Designing a minibinder against a Klebsiella/Raoultella glycosyltransferase

The target is a glycosyltransferase family 2 protein from the Klebsiella/Raoultella group.

Target sequence: MKAITLVVIYNKKIEDSTTIKSLLLSNYTGDLYIFNNGPSAINVSASYLELLQGKYSLINIIEDVNNRPLSTIYNDFLNAGDYDYYYLFDDDTTIPSNFFAAEQQIEYDLSLPIIVSAKSSDVVYPIVNNKVFHEREFPFNESDEVISIGSGLMVNKSLILKFEKIGLKPFDERFALYGVDYSLFRRLPFLKRAGYAVRLGISGTLHHSLSSEENHISAFRKRERLIDVMLTKLHYSRRKGPLQLLSILKTLAEHAVKSDFQNFKMLLGVCLHREHPRSTQYRNRLKNHNNIKLDKLDKLDKLDKE

Starting binder sequence: MDDDRVYVEIQFNKNGSVKVRVYDKNGKVTKTIKSSDKSDAFDLFKKVKKFYFDLFKLSDDIR

The predicted pose of the binder on its target:
Amino acid sequence: MKAITLVVIYNKKIEDSTTIKSLLLSNYTGDLYIFNNGPSAINVSASYLELLQGKYSLINIIEDVNNRPLSTIYNDFLNAGDYDYYYLFDDDTTIPSNFFAAEQQIEYDLSLPIIVSAKSSDVVYPIVNNKVFHEREFPFNESDEVISIGSGLMVNKSLILKFEKIGLKPFDERFALYGVDYSLFRRLPFLKRAGYAVRLGISGTLHHSLSSEENHISAFRKRERLIDVMLTKLHYSRRKGPLQLLSILKTLAEHAVKSDFQNFKMLLGVCLHREHPRSTQYRNRLKNHNNIKLDKLDKLDKLDKE
Amino acid sequence: MDDDRVYVEIQFNKNGSVKVRVYDKNGKVTKTIKSSDKSDAFDLFKKVKKFYFDLFKLSDDIR
Repeated sequence: MKAITLVVIYNKKIEDSTTIKSLLLSNYTGDLYIFNNGPSAINVSASYLELLQGKYSLINIIEDVNNRPLSTIYNDFLNAGDYDYYYLFDDDTTIPSNFFAAEQQIEYDLSLPIIVSAKSSDVVYPIVNNKVFHEREFPFNESDEVISIGSGLMVNKSLILKFEKIGLKPFDERFALYGVDYSLFRRLPFLKRAGYAVRLGISGTLHHSLSSEENHISAFRKRERLIDVMLTKLHYSRRKGPLQLLSILKTLAEHAVKSDFQNFKMLLGVCLHREHPRSTQYRNRLKNHNNIKLDKLDKLDKLDKE
Repeated sequence: MDDDRVYVEIQFNKNGSVKVRVYDKNGKVTKTIKSSDKSDAFDLFKKVKKFYFDLFKLSDDIR
């Protein structure tokens, strides 16, 4: 079995990543894929790099100054090489030493950890049928609706191949930060409607710091959440037709009534472009990161109406 | 200067060799650089990092 692990680094040295430190101490022996999401150039000492080279047979370090959306980072990673398993992590996850047990997850297309809040010690993910996971709900039924975050996901090659057969990327590139993780889970029903079985497994438990539990929320993160909510209404609403439109118009009107014209203008732009501004900017800077993907997404959104 | 907004992948192999791939703005590999000596691997990494960041710094100054 061949495995590769993505670690997305933001605003830190490689040696300061809790994820990479705990990965080194874990039973993981696959390849390593490090994406530096900036803002500064990646930084690693020679001695730490030698330590990594001592354990991992292949280390890919990716530098991109074009502010690549997280969705595109994930999809590019899932298309990197030919592996049996693809692991996803952020840079601040404490990975248990025995977390990696891929042989116990062979039958699943996607395995996800139970996420325990580092702050509250409560289970917070996965969300199964709109309720926090309880162990008696595993194994999952085919009809179960599962939502989780990206950290600690184990993607089987089988899932990637199923998405490829329906012309859909696993992660929705119309989202750039918030909503990216959820988009994978919101896209699983499209596979089921196309006649593919989707088998979900539980791979272990991770303790994780959640942005939703922070006491202070920056203006940047508030705007990111507004964009996520609007894109979710546009692309993954359970409300259809006139009800969907009313929900969108209500959101816009609420910002106009409050004289919040900056956010009104921003959200109106999101409605018109139907994607995160960062996704638009990145595609435009690369010219050929283009409309073919968006056209397929729109087609599948129409199929969801059936 | 055509600002191609390239990105760089640096692959470190178990035998100490290093492969550097430079990607163009379309996501195609335009250059592959290899070093077969592990003493050269870190030096190559430093040279590629410096070259890449010199291009980034110049582009950033235009912004």

Every structure and binding outcome here comes from computation, and none has been measured.

What happens with F12L in the binder's first strand and K14I in the following loop? The mutant is predicted to bind worse. It trades an aromatic ring and a positive charge for aliphatic side chains, but neither design can be placed reliably on the target, so contacts cannot explain the loss. The starting design remains the parent sequence.

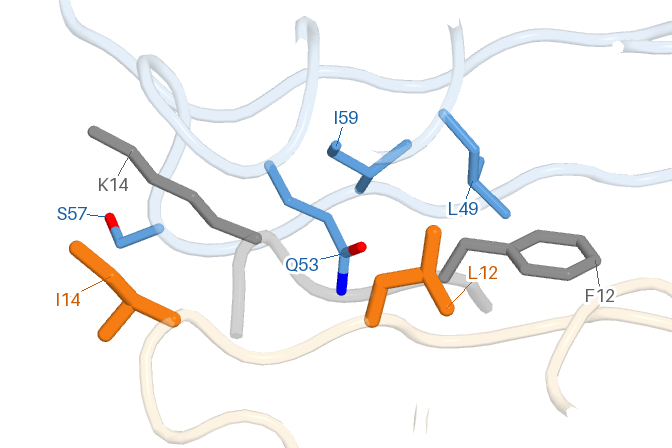
F12L and K14I near target L49, Q53, S57 and I59, with the old binder overlaid on the new pose, old side chains in gray, new ones in orange and target residues in blue. These views use one predicted model apiece and draw its polar contacts as dashes; the discussion ignores those that don't recur across predictions.

What if the same positions take F12R and K14Y? These mutations are also predicted to diminish binding and are dropped. The ring and the positive charge effectively change places, and the binder's position stays uncertain.

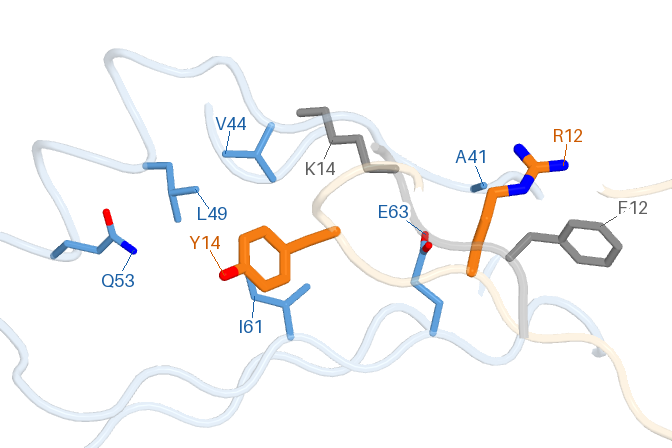
F12R and K14Y among target A41, V44, L49, Q53, I61 and E63, with the old binder overlaid on the new pose.

How does V8A in the first strand fare alongside F45Y in the binder's helix? The modelled interaction gets weaker, so neither is kept. One mutation trims a hydrophobic side chain and the other adds a hydroxyl to a ring, but the trial does not show which is responsible.

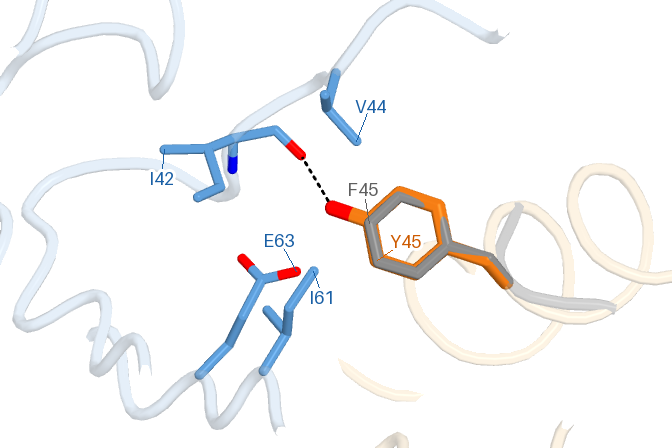
F45Y near target I42, V44, I61 and E63, with the old binder superimposed on the new pose.

What does K25E, a charge reversal in a binder loop, do? Predicted binding stays about the same, and the parent sequence stands. Neither charge gives the binder a well-defined place on the target.

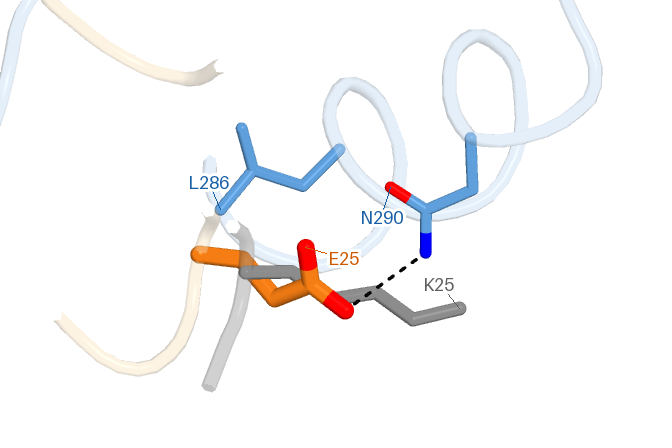
K25E near target L286 and N290, with the old binder overlaid on the new pose.

And the same reversal at another loop position, K14E? It is predicted to diminish binding and is discarded. As a lone mutation, it suggests that lysine suits this position better than glutamate, though there are no dependable contacts to say why.

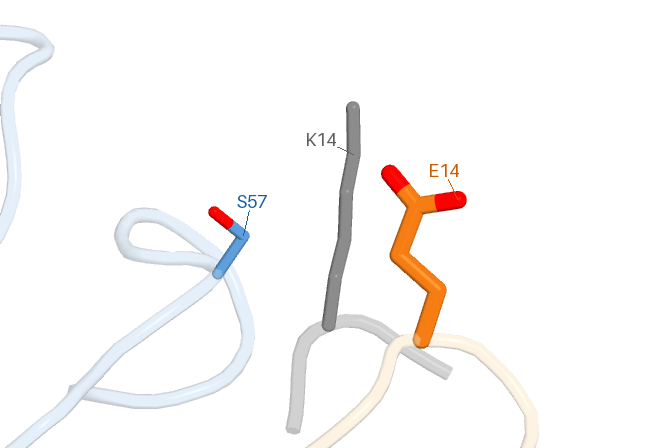
K14E beside target S57.

What comes of F53W in the binder's helix? The mutant is predicted to bind better and becomes the parent sequence. The binder now has a credible position, with W53 resting against target P39, S40, A41, E63 and V65 and hydrogen bonding to E63. Tryptophan offers a broader ring than phenylalanine and an NH donor, which probably suits this patch of loop residues beside an acidic side chain.

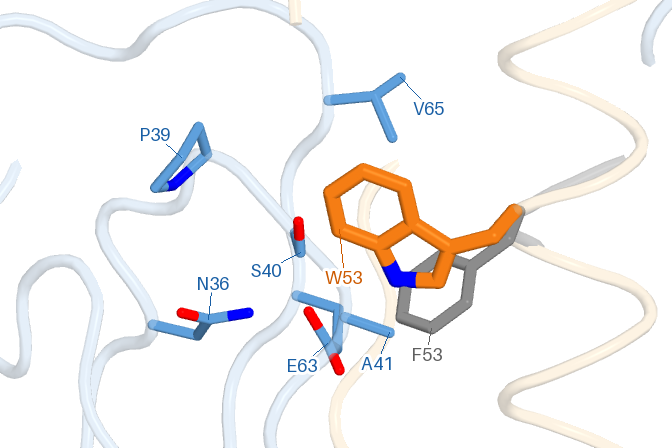
F53W among target N36, P39, S40, A41, E63 and V65, with the old binder superimposed on the new pose.

How do N13K and V22R, in the binder's first and second strands, compare? Predicted binding hardly moves, and neither is kept. Where N13 only grazes the target, K13 lies against target L58 and hydrogen bonds to Q53 through its backbone. R22 retains valine's contact with target L297 and adds a salt bridge to D298. Binder Y52, however, loses its hydrogen bond to the backbone of target V65, so gains and losses may cancel.

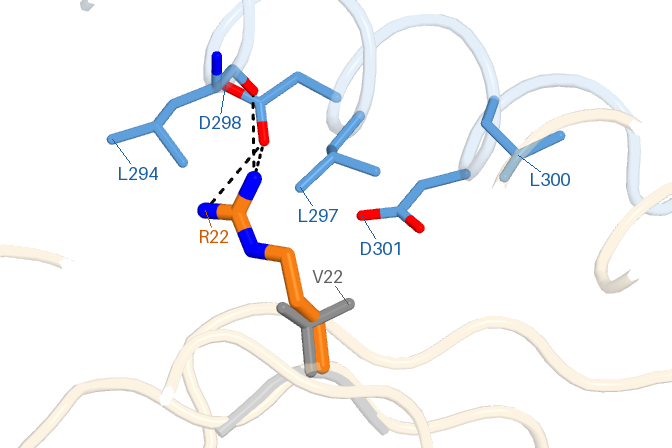
V22R beside target L294, L297, D298, L300 and D301.

What is the effect of L44T in the binder's helix? The modelled interaction gets weaker, so leucine stays. L44 only brushes target D304, yet with threonine the binder can no longer be placed reliably. Threonine is more polar and less favorable in helices, so it may unsettle the binder's own fold.

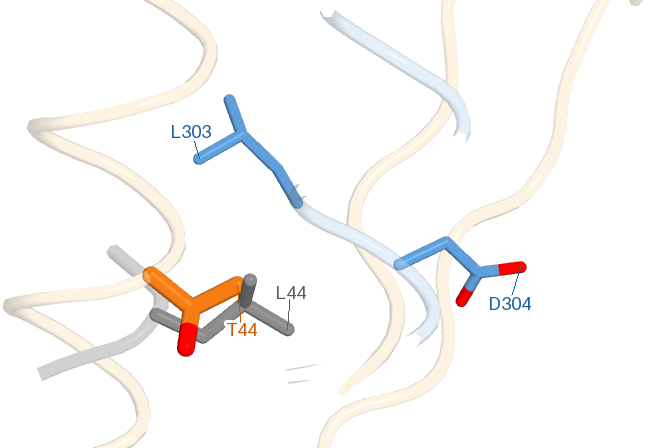
L44T near target L303 and D304.

What about R5H in a binder loop, paired with Y52F in the helix? The pair is predicted to bind about as well as the parent sequence and is not adopted. R5 forms a salt bridge with target D76 and a hydrogen bond with Y282, but sits near the similarly charged R68, whereas H5 leans on target L297. Without tyrosine's hydroxyl, F52 loses the hydrogen bonds to the target backbone at E63 and V65. Reduced repulsion and new contacts by binder V6, V8 and Q11 may compensate.

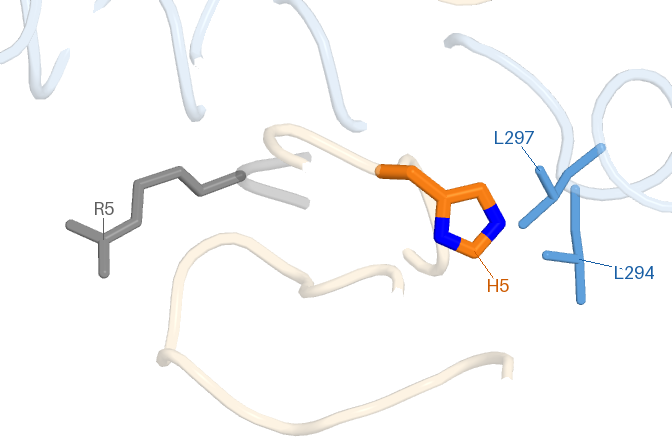
R5H near target L294 and L297, with the old binder overlaid on the new pose.

What follows from N26Y in a binder loop and K46E in the helix? The mutant is predicted to bind far better, and both mutations are carried forward. The contacts do not explain so large a gain. Position 26 has no lasting contact before or after, and E46 merely skims target V44, where K46 had no stable partner. Binder Q11 gains a hydrogen bond to target N60, but that bond also appears in earlier trials with no net benefit.

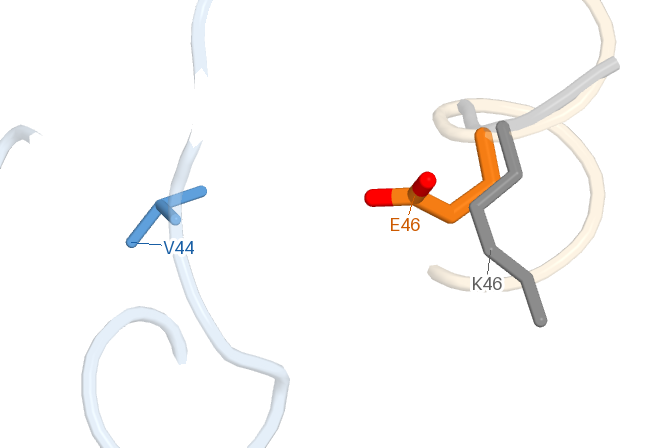
K46E beside target V44.

How does the first strand respond to V8L and N13Y? Together they are predicted to boost binding, and they join the parent sequence. L8 keeps valine's backbone hydrogen bond with target E63, and its longer side chain now also lies against that residue. Y13 replaces asparagine's glancing contacts with packing against target L58 and a hydrogen bond from its backbone to Q53. Fuller coverage of the target's strand plausibly outweighs the lost contacts of binder Q11 with target N60 and binder F51 with target K296, though neither mutation can be credited alone.

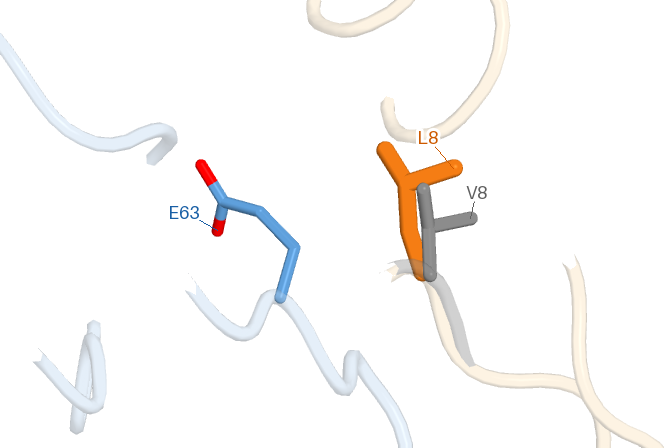
V8L beside target E63.

What does T32I do in the binder's third strand? The modelled interaction is essentially unchanged, so threonine stays. Neither side chain engages the target consistently. Elsewhere, binder K31 gains contact with target L297 while binder K49 loses its packing against target I42.

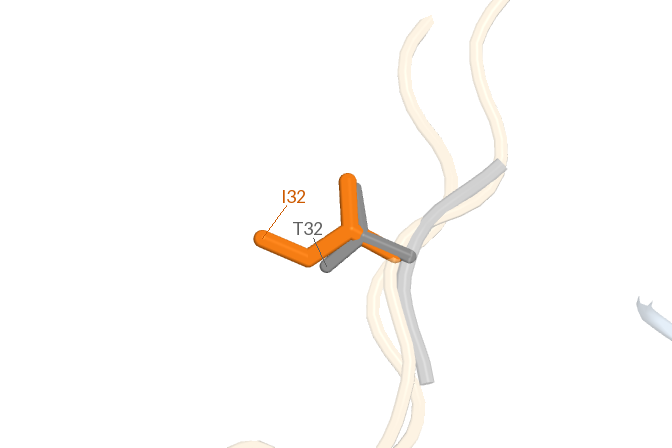
T32I, with no target residue close enough to draw.

What happens when L8Q in the first strand is combined with K14R in the following loop? The mutant is predicted to bind far worse and is rejected. Q8 holds the backbone hydrogen bond with target E63 but loses leucine's packing. R14 preserves lysine's contacts with target S57 and adds a hydrogen bond to the backbone of K55. Farther away, binder V6, F42 and W53 lose contacts with target N66, L49 and P39, respectively. A polar residue at position 8 may disturb how the binder sits, but the arginine could also contribute.

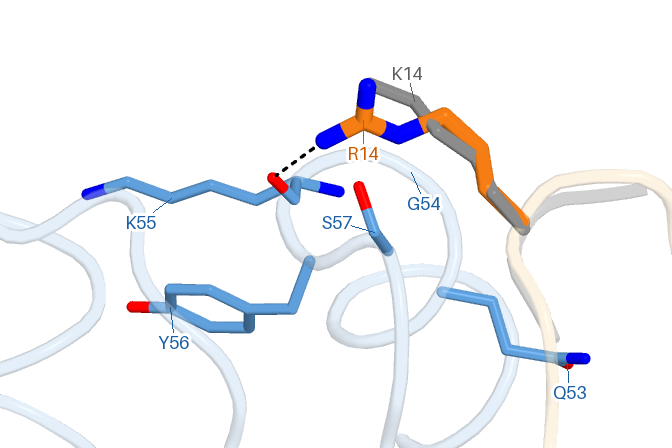
K14R beside target Q53, G54, K55, Y56 and S57.

How does K19I in the binder's second strand fare? Predicted binding stays level, and the mutation is not kept. Neither residue makes sustained contact with the target, and new packing of binder Q11 against target N60 and binder V48 against target L303 brings no clear benefit.

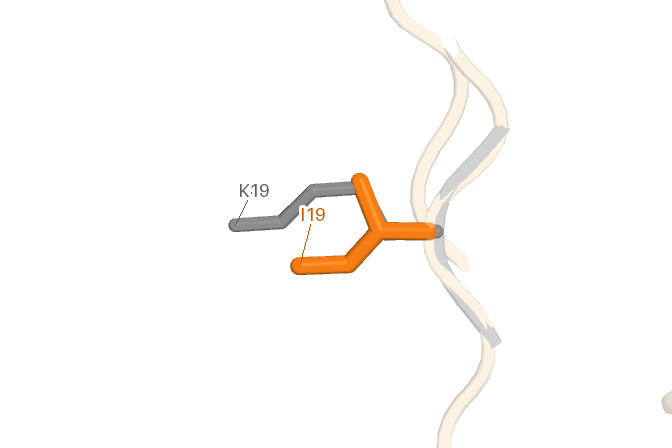
K19I, with no target residue near enough to show.

Which design comes out best? It carries V8L, N13Y, N26Y, K46E and F53W, has a confidently modelled interface, and is predicted to bind far better than the starting design.

Final binder sequence: MDDDRVYLEIQFYKNGSVKVRVYDKYGKVTKTIKSSDKSDAFDLFEKVKKFYWDLFKLSDDIR

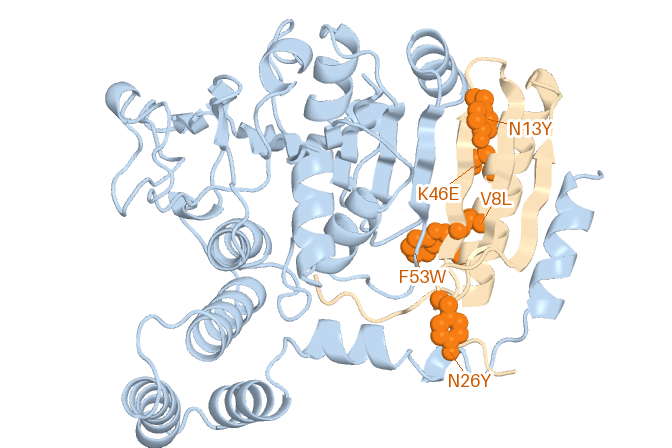
The whole final complex, with the target in pale blue, the binder in pale orange and side chains that differ from the start as orange spheres.

What does this target want from a binder? The predictions favor a strand that pairs with the target's own, with binder positions 8, 10, 12 and 14 making backbone hydrogen bonds to target E63, I61, I59 and S57. Along it, they favor leucine at 8 together with tyrosine at 13, phenylalanine at 12 against target L49, Q53 and I61, and lysine at 14.

In the binder's helix, the clearest preference is for tryptophan at 53, a large ring that can donate a hydrogen bond to target E63. Binder Y52 bonds to the nearby target backbone, although it can be replaced alongside R5 at little predicted cost, and binder F42 and F45 cover hydrophobic target residues including L49, I42 and V44. The target helix around L297 and L300 meets hydrophobic binder residues V22, I33 and F51, with binder K31 and K47 pairing with nearby acidic side chains. Y26 and E46 are strongly favored as a pair, for reasons that remain unclear.

The predictions argue against threonine at binder position 44, glutamate at 14, and the tested pairs that remove F12 or make position 8 small or polar. Single mutations at 19, 25 and 32 offer little.